# Designing a minibinder for an acyl carrier protein

The target is an acyl carrier protein from Nocardioides.

Target sequence: MTGTTLEPLTSEVRVLVAEIAELHPDQIEPDTPFAEADIDSLLAMEIAVHVESRFDVRFEDAEVKQVQTVRQLAELVARERARQP

Starting binder sequence: SKFDNMLMVFYKVYRAIIENGGSDDVDVEKLGPTDEQLKALNDVEKLIKKEIKKLEKKEKKKKLPIFKKMIKVVKRLKKVAKRKGLKLN

Here is the predicted structure of the unmutated complex.
């Protein structure tokens, strides 16, 4: 079973999010809502753009508006990478 | 809401600038915002500045800090465009 294929990616995204938000990675867990980690809507959008750039993907506008956690960002990245060979 | 609309416009312009102007070409001379994206960035800046003035006159200052952060990001992006030789209007 390959039930953990997202964990390395989620960890990478978590580190990147923490770096952009100036948090320690321990301060934001994969399911922590951004608002609870003091990540406001503007910072969340900036983070999303930097995630797109780091992983060379492009999110749909409607999906990025709904992202509230590291896990959700990682899921979007995985989805877009699966569309690439 | 007006805030949500401004946030999404900012997001699209910010992404387009980071993606180097929406060009498929990754050449260094083509890295950076296009003239259209730079114009959009200026338009967003004007809208944000108008909203800031309205919030300062009204006692709805809860959103003022996030609009001021938007201005800081816009100014940084315009500096990137200027260093790449793009005109700023």
């Amino acid at each position: 079973m390959t039930g953990t294929t997202l964990e390395p990616l989620t960890s990478e995204v978590r580190v990147l999010v923490a770096e952009i938000a100036e948090l320690h990675p321990d301060q934001i867990e994969p399911d922590t809502p951004f608002a609870e980690a003091d990540i406001d809507s503007l910072l969340a959008m900036e983070i999303a753009v930097h995630v797109e750039s780091r992983f060379d993907v492009r999110f749909e506008d409607a999906e990025v508006k709904q992202v509230q956690t590291v896990r959700q960002l990682a899921e979007l990245v995985a989805r877009e990478r699966a569309r690439q060979p | 809401s007006k805030f949500d609309n401004m946030l999404m416009v900012f997001y699209k312009v910010y992404r387009a600038i980071i993606e180097n102007g929406g060009s498929d070409d990754v050449d260094v001379e083509k890295l950076g915002p296009t003239d259209e994206q730079l114009k959009a960035l200026n338009d967003v800046e004007k809208l944000i500045k108008k909203e800031i003035k309205k919030l300062e006159k009204k006692e709805k200052k809860k959103k003022l800090p996030i609009f001021k952060k938007m201005i800081k990001v816009v100014k940084r992006l315009k500096k990137v465009a200027k260093r790449k030789g793009l005109k700023l209007n």

All structures and binding outcomes here are computed, with no affinity measurements behind them.

## The binder's first helix and its surroundings

Problem: With the starting binder as the baseline, what does Y11W do in helix 1?

Solution: The change is expected to reduce affinity. Neither the baseline nor this candidate has a reliably modelled position on the target, so contacts cannot explain why the larger ring fares worse.

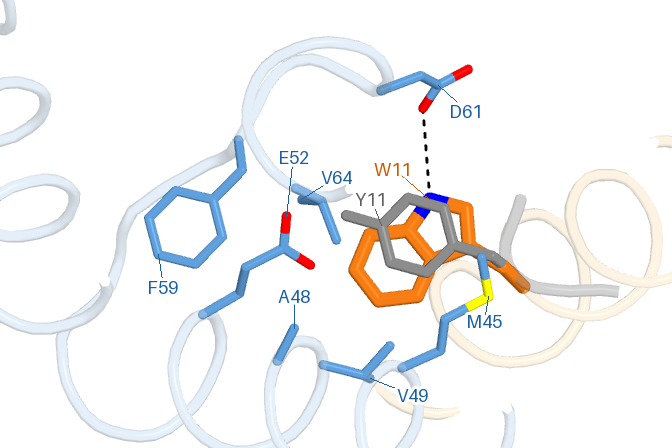
Y11W near the target's Met45, Val49 and Glu52, with the old side chain gray, the new one orange and target residues blue. Dashes in these pictures mark polar contacts in a single prediction; only those that persist from model to model count as bonds in the text.

Problem: How does a candidate with R15Y in helix 1 and I66L in helix 3 compare?

Solution: Predicted binding is reduced. A positive charge gives way to an aromatic ring and a hydrophobic side chain changes shape, but the docking remains uncertain and neither change can be singled out.

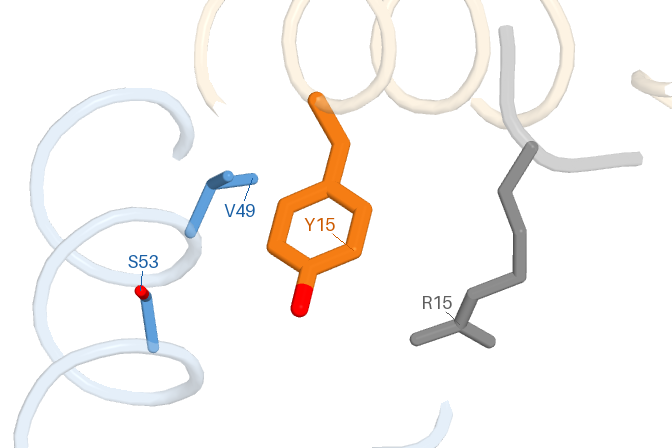
R15Y near the target's Val49 and Ser53, with the old binder laid onto the new pose.

Problem: What follows from L7M and R15E, both in helix 1?

Solution: The predicted effect is negative. Methionine is more flexible than leucine and glutamate reverses arginine's charge, but there is no dependable pose in which to judge either.

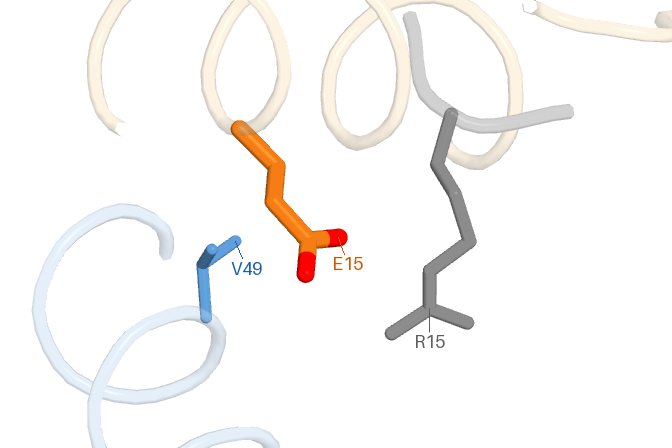
R15E near the target's Val49, with the old binder laid onto the new pose.

Problem: What if K12A and R15L remove positive charges from helix 1?

Solution: The pair is predicted to weaken binding. Losing cations could be costly against this acidic target, though the placement is too uncertain to confirm that.

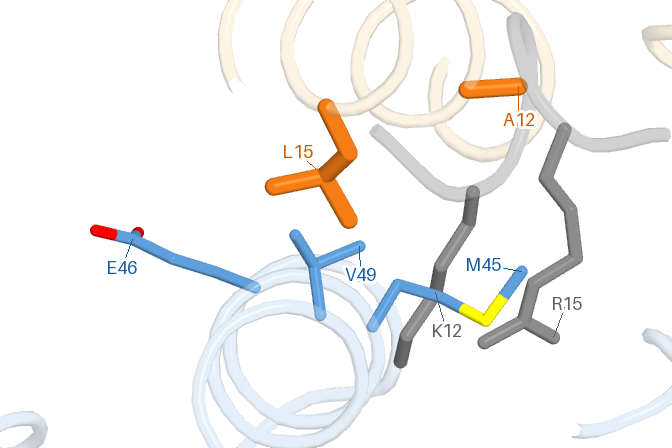
K12A and R15L near the target's Met45, Glu46 and Val49, with the old binder laid onto the new pose.

Problem: F3Y adds a hydroxyl near the start of helix 1. What is the result?

Solution: Predicted binding is improved, and this candidate becomes the baseline. The binder now adopts a credible pose, with Tyr3 hydrogen-bonded to the target's Ser41. The added hydroxyl may help settle this end of the helix.

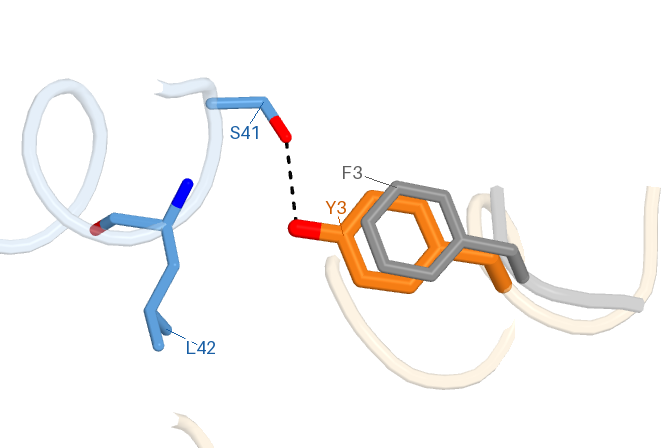
F3Y near the target's Ser41 and Leu42.

## Around the target's Asp40, Ser41 and Leu42

Problem: How does K69R in helix 3 affect the new baseline?

Solution: It is expected to reduce affinity. Like lysine, the binder's arginine forms a salt bridge with the target's Asp40 and rests against Leu42, so the contacts leave the loss unexplained.

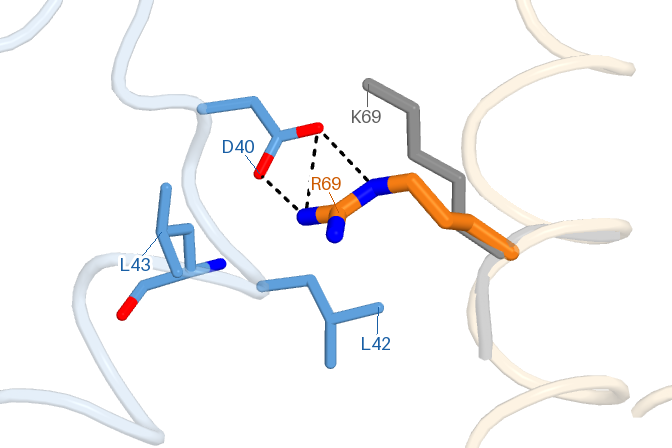
K69R near the target's Asp40, Leu42 and Leu43.

Problem: What happens when L7Q puts an amide in helix 1?

Solution: Predicted binding is reduced. The binder's Leu7 lies against the target's Ser41, Leu42 and Met45, whereas the glutamine candidate has no trustworthy pose. A polar group probably suits this largely greasy patch poorly.

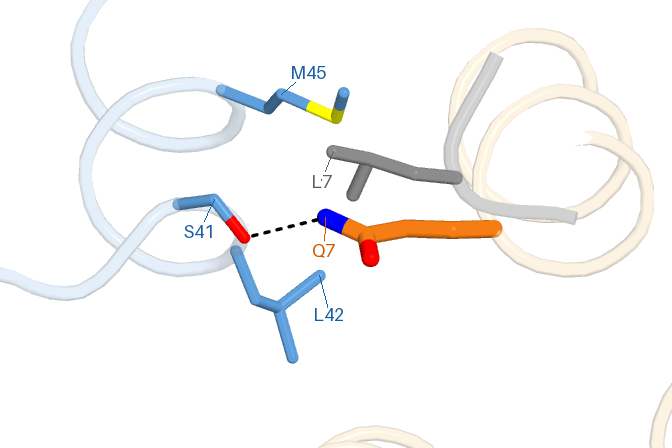
L7Q near the target's Ser41, Leu42 and Met45.

## Along the target's Val49 helix

Problem: How do Y11F and R15E fare together in helix 1?

Solution: The predicted effect is strongly negative, and the pose becomes uncertain. In the baseline, the binder's Tyr11 touches the target's Met45, Val49 and Val64 and hydrogen-bonds to Glu52. The binder's Arg15 lies against the target's Val49 and Arg58, salt-bridges to Glu52 and hydrogen-bonds to the Phe59 backbone. Both changes remove groups that bond to Glu52, and either could be responsible.

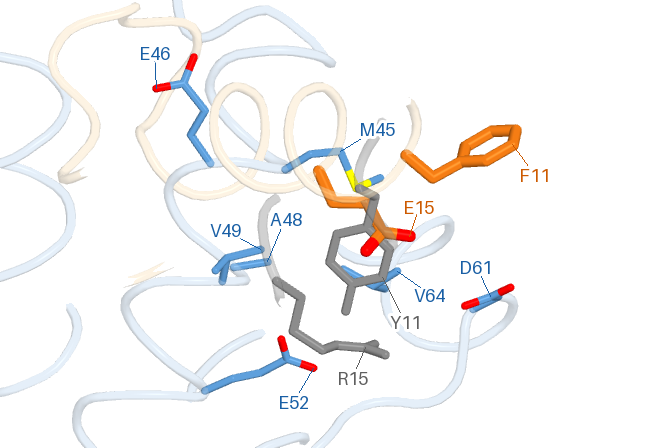
Y11F and R15E near the target's Met45, Val49 and Glu52, with the candidate laid onto the baseline pose.

Problem: What is the effect of R15N in helix 1 with K69G in helix 3?

Solution: They are predicted to weaken binding greatly, leaving no convincing pose. The neutral replacements cannot form the baseline's salt bridges to the target's Glu52 and Asp40. Glycine may also loosen the binder's helix.

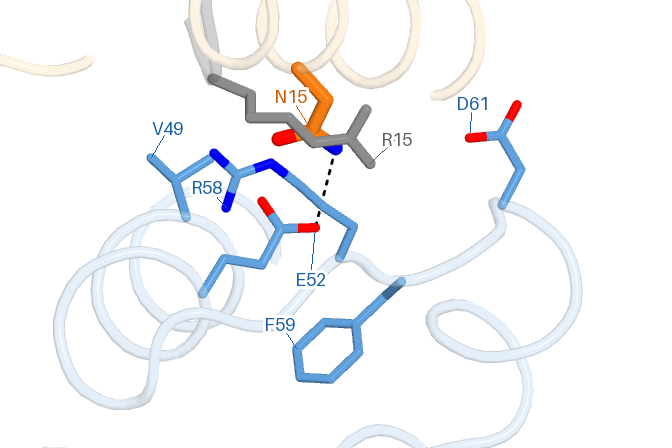
R15N near the target's Glu52, Arg58 and Phe59.

Problem: How does a candidate bearing Y14F and R15M in helix 1 compare?

Solution: Predicted binding is sharply reduced, and the docking is no longer reliable. The binder's Tyr14 lies over the target's Glu46 and Val49 and hydrogen-bonds to His50. The replacements keep bulk but lack the hydroxyl and the charge, suggesting that polar bonding matters at one or both positions.

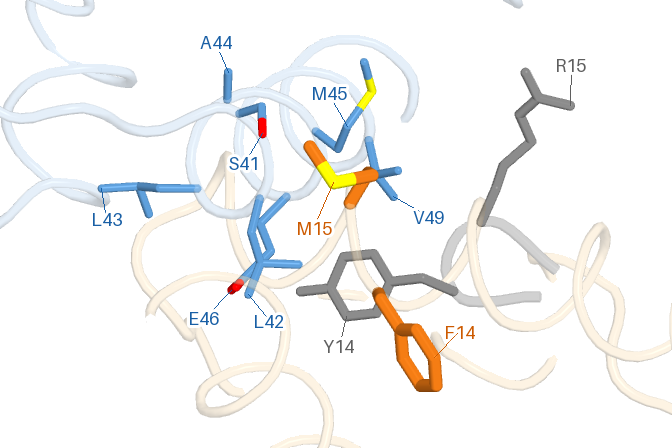
Y14F and R15M near the target's Met45, Glu46 and Val49, with the candidate laid onto the baseline pose.

Problem: What do K12R and I18L do in helix 1?

Solution: The pair is expected to reduce affinity. The binder's Arg12 keeps the salt bridge to the target's Asp61, and Leu18 extends isoleucine's contact with the target's Val49 to His50 and Ser53. Nothing in these contacts accounts for the decline.

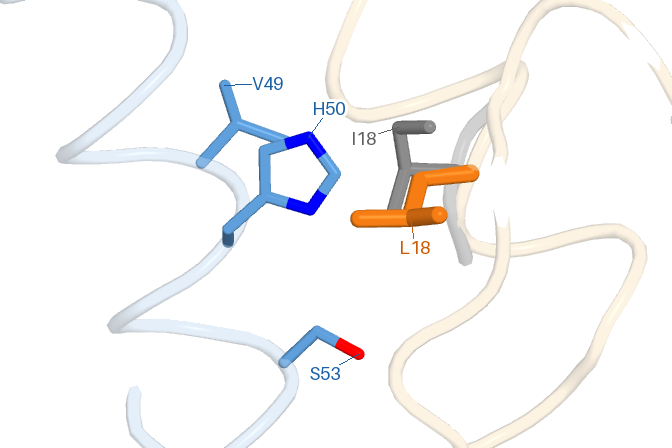
I18L near the target's Val49, His50 and Ser53.

## The flanks and middle of the interface

Problem: What comes of Y3E in helix 1 with L88V in the binder's terminal loop?

Solution: Predicted binding is essentially unchanged, and the baseline stays. Glu3 gives up the hydrogen bond to the target's Ser41, while position 88 makes no lasting contact either way. That bond therefore seems dispensable, and may not be why F3Y helped.

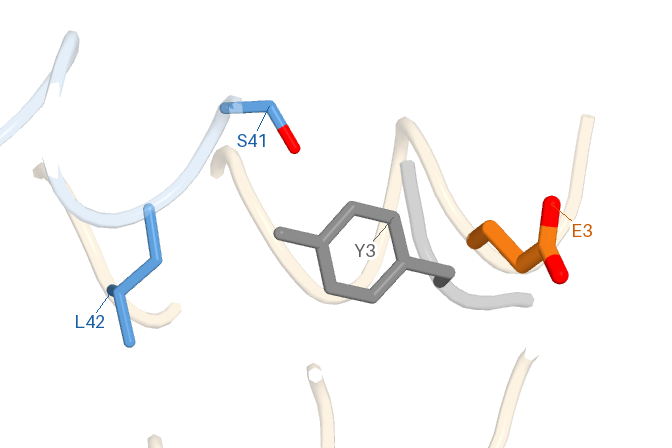
Y3E near the target's Ser41 and Leu42.

Problem: What does K12Q do by itself in helix 1?

Solution: It is predicted to weaken binding, and the pose becomes doubtful. Neutral glutamine cannot reproduce the salt bridge from the binder's Lys12 to the target's Asp61, a likely reason for the loss.

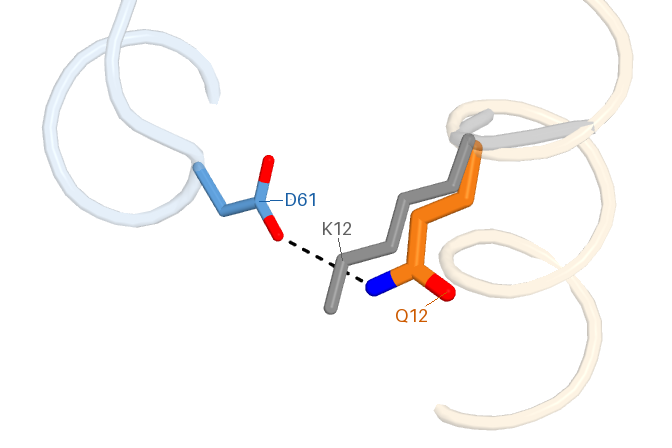
K12Q near the target's Asp61.

Problem: How does L7V, a smaller hydrophobic side chain in helix 1, perform?

Solution: The predicted effect is strongly negative, with no dependable pose. Valine may be too short to reach the target's Ser41, Leu42 and Met45 as leucine does, and it is less suited to helices. Hydrophobicity alone appears insufficient.

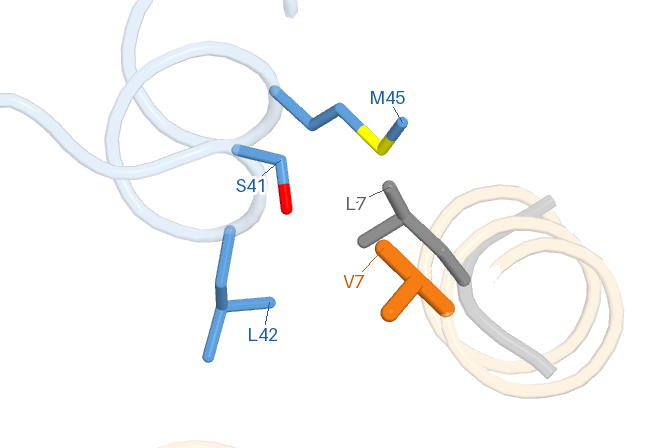
L7V near the target's Ser41, Leu42 and Met45.

Problem: What is the outcome of R15D alone?

Solution: It is expected to reduce affinity substantially, and the binder's placement becomes unclear. Aspartate offers neither arginine's salt bridge to the target's Glu52 nor its hydrogen bond to the Phe59 backbone. Those interactions seem to outweigh arginine's closeness to the target's like-charged Arg58.

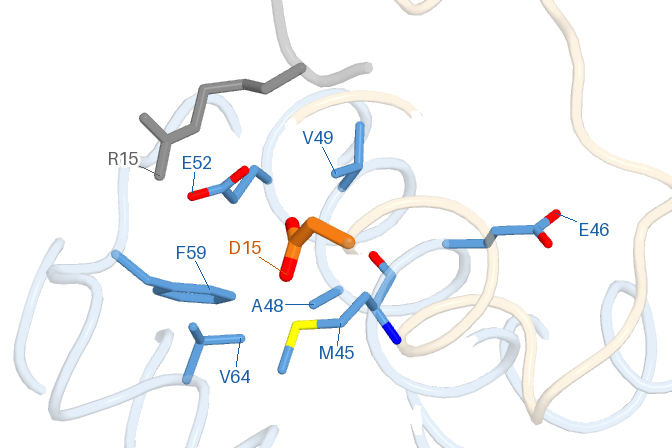
R15D near the target's Val49, Glu52 and Phe59, with the candidate laid onto the baseline pose.

## Facing the target's Glu46, His50 and Glu52

Problem: What results from Y14I in helix 1 with F67L in helix 3?

Solution: Predicted binding is greatly improved, and both changes enter the baseline. The binder's Ile14 touches only the target's Glu46, and position 67 has no persistent target contact before or after. The pose shifts, however: the binder's Asp4 forms a salt bridge with the target's Lys65, Met8 meets Val64, and Phe10 meets Met45. Meanwhile the binder's Leu7, Ile66 and Lys69 give up contacts with the target's Leu42 or Asp40. The new seating may explain the gain, but neither change is tested alone.

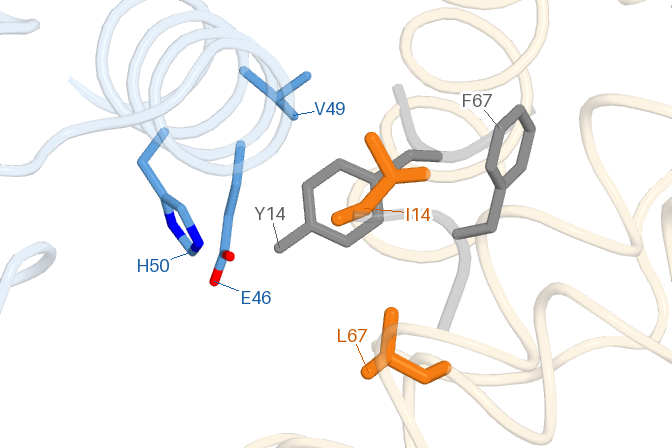
Y14I and F67L, with the target's Glu46, Val49 and His50 drawn.

Problem: What happens with I14Y in helix 1 and E59G in a binder loop?

Solution: The pair is expected to enhance affinity and is carried into the baseline. The binder's Tyr14 again covers the target's Val49 and hydrogen-bonds to His50, while position 59 has no stable target contact. The binder's Phe10 also reaches the target's Glu46, although the Tyr3 hydrogen bond and Asp4 salt bridge disappear. Tyrosine's return hints that F67L drove the previous gain, but the accompanying E59G leaves this unproven.

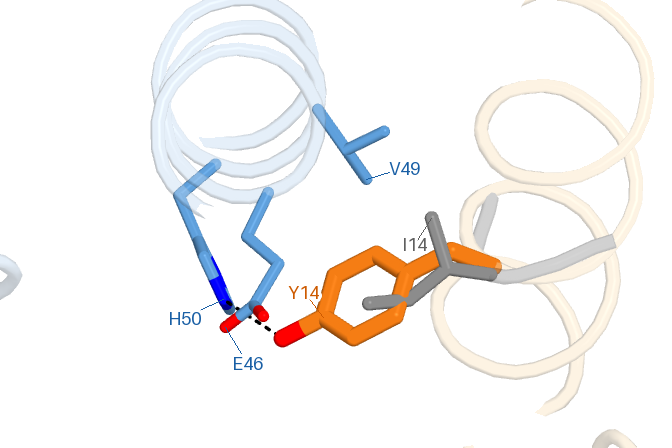
I14Y near the target's Glu46, Val49 and His50.

Problem: How do Y11L in helix 1 and E51Y in helix 2 compare with this baseline?

Solution: The predicted effect is about neutral, so neither is kept. The binder's Leu11 retains the target's Met45 and Val64 and meets Asp61, but loses Val49 and Glu52. The binder's Tyr51 still touches the target's Leu42, removes a like-charge approach to Asp40 and hydrogen-bonds to Glu46. These gains, with new salt bridges elsewhere, may offset the losses.

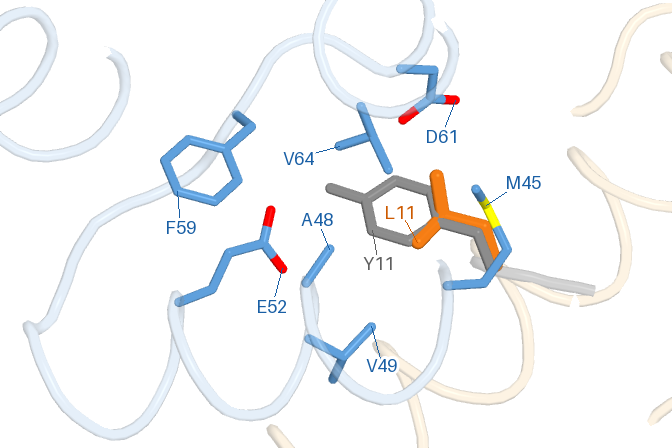
Y11L near the target's Met45, Val49, Glu52 and Val64.

Problem: What do Y14R in helix 1 and K62R in helix 3 do?

Solution: They are predicted to weaken binding markedly. The binder's Arg14 salt-bridges to the target's Glu46 and keeps Val49, but loses His50. The binder's Arg62 makes new contacts with the target's Ala21 and Glu22 and a salt bridge to Asp38, while Asp4, Phe10 and Gln37 of the binder lose contacts. Extra salt bridges do not ensure a gain, and the cause of the drop is not isolated.

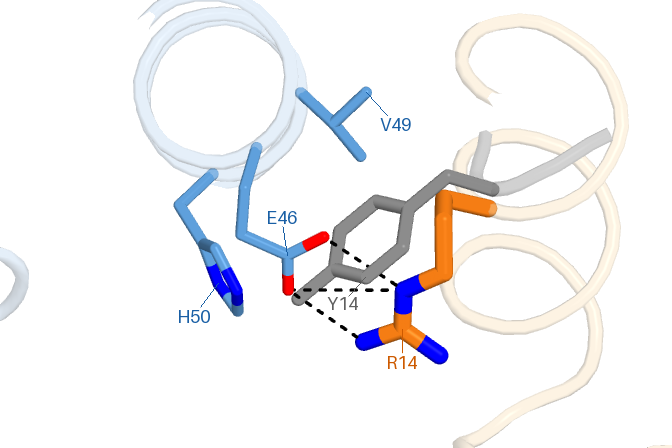
Y14R near the target's Glu46, Val49 and His50.

## What the predictions favor

The best design differs from the start by F3Y, E59G and F67L. Its predicted binding is greatly improved, and its interface is modelled with confidence.

Final binder sequence: SKYDNMLMVFYKVYRAIIENGGSDDVDVEKLGPTDEQLKALNDVEKLIKKEIKKLEKKGKKKKLPILKKMIKVVKRLKKVAKRKGLKLN

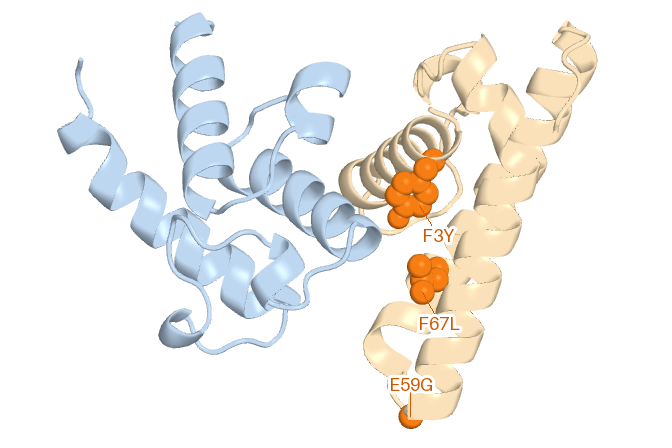
The final complex, with the target pale blue, the binder pale orange and side chains that differ from the start as orange spheres.

The predictions favor an interface carried by the binder's first helix. Its Met8, Phe10, Tyr11 and Ile18 together cover the target's Leu42, Met45, Val49 and Val64, and position 7, beside the target's Ser41, does best as leucine. The binder's Tyr11 and Tyr14 add hydrogen bonds to the target's Glu52 and His50, though each can be replaced when another change accompanies it.

Charge is favored in specific places: the binder's Lys12 opposite the target's Asp61, and its Arg15 opposite Glu52. Salt bridges from the binder's Glu19 to the target's Arg58, and from Lys63 to Glu46, lie alongside but are untested. Binder positions 59 and 67 may contribute indirectly, without touching the target.

The predictions argue against a polar or shortened side chain at binder position 7, removing the positive charge at 12 or 15, and assuming that a similar residue or an extra contact will help.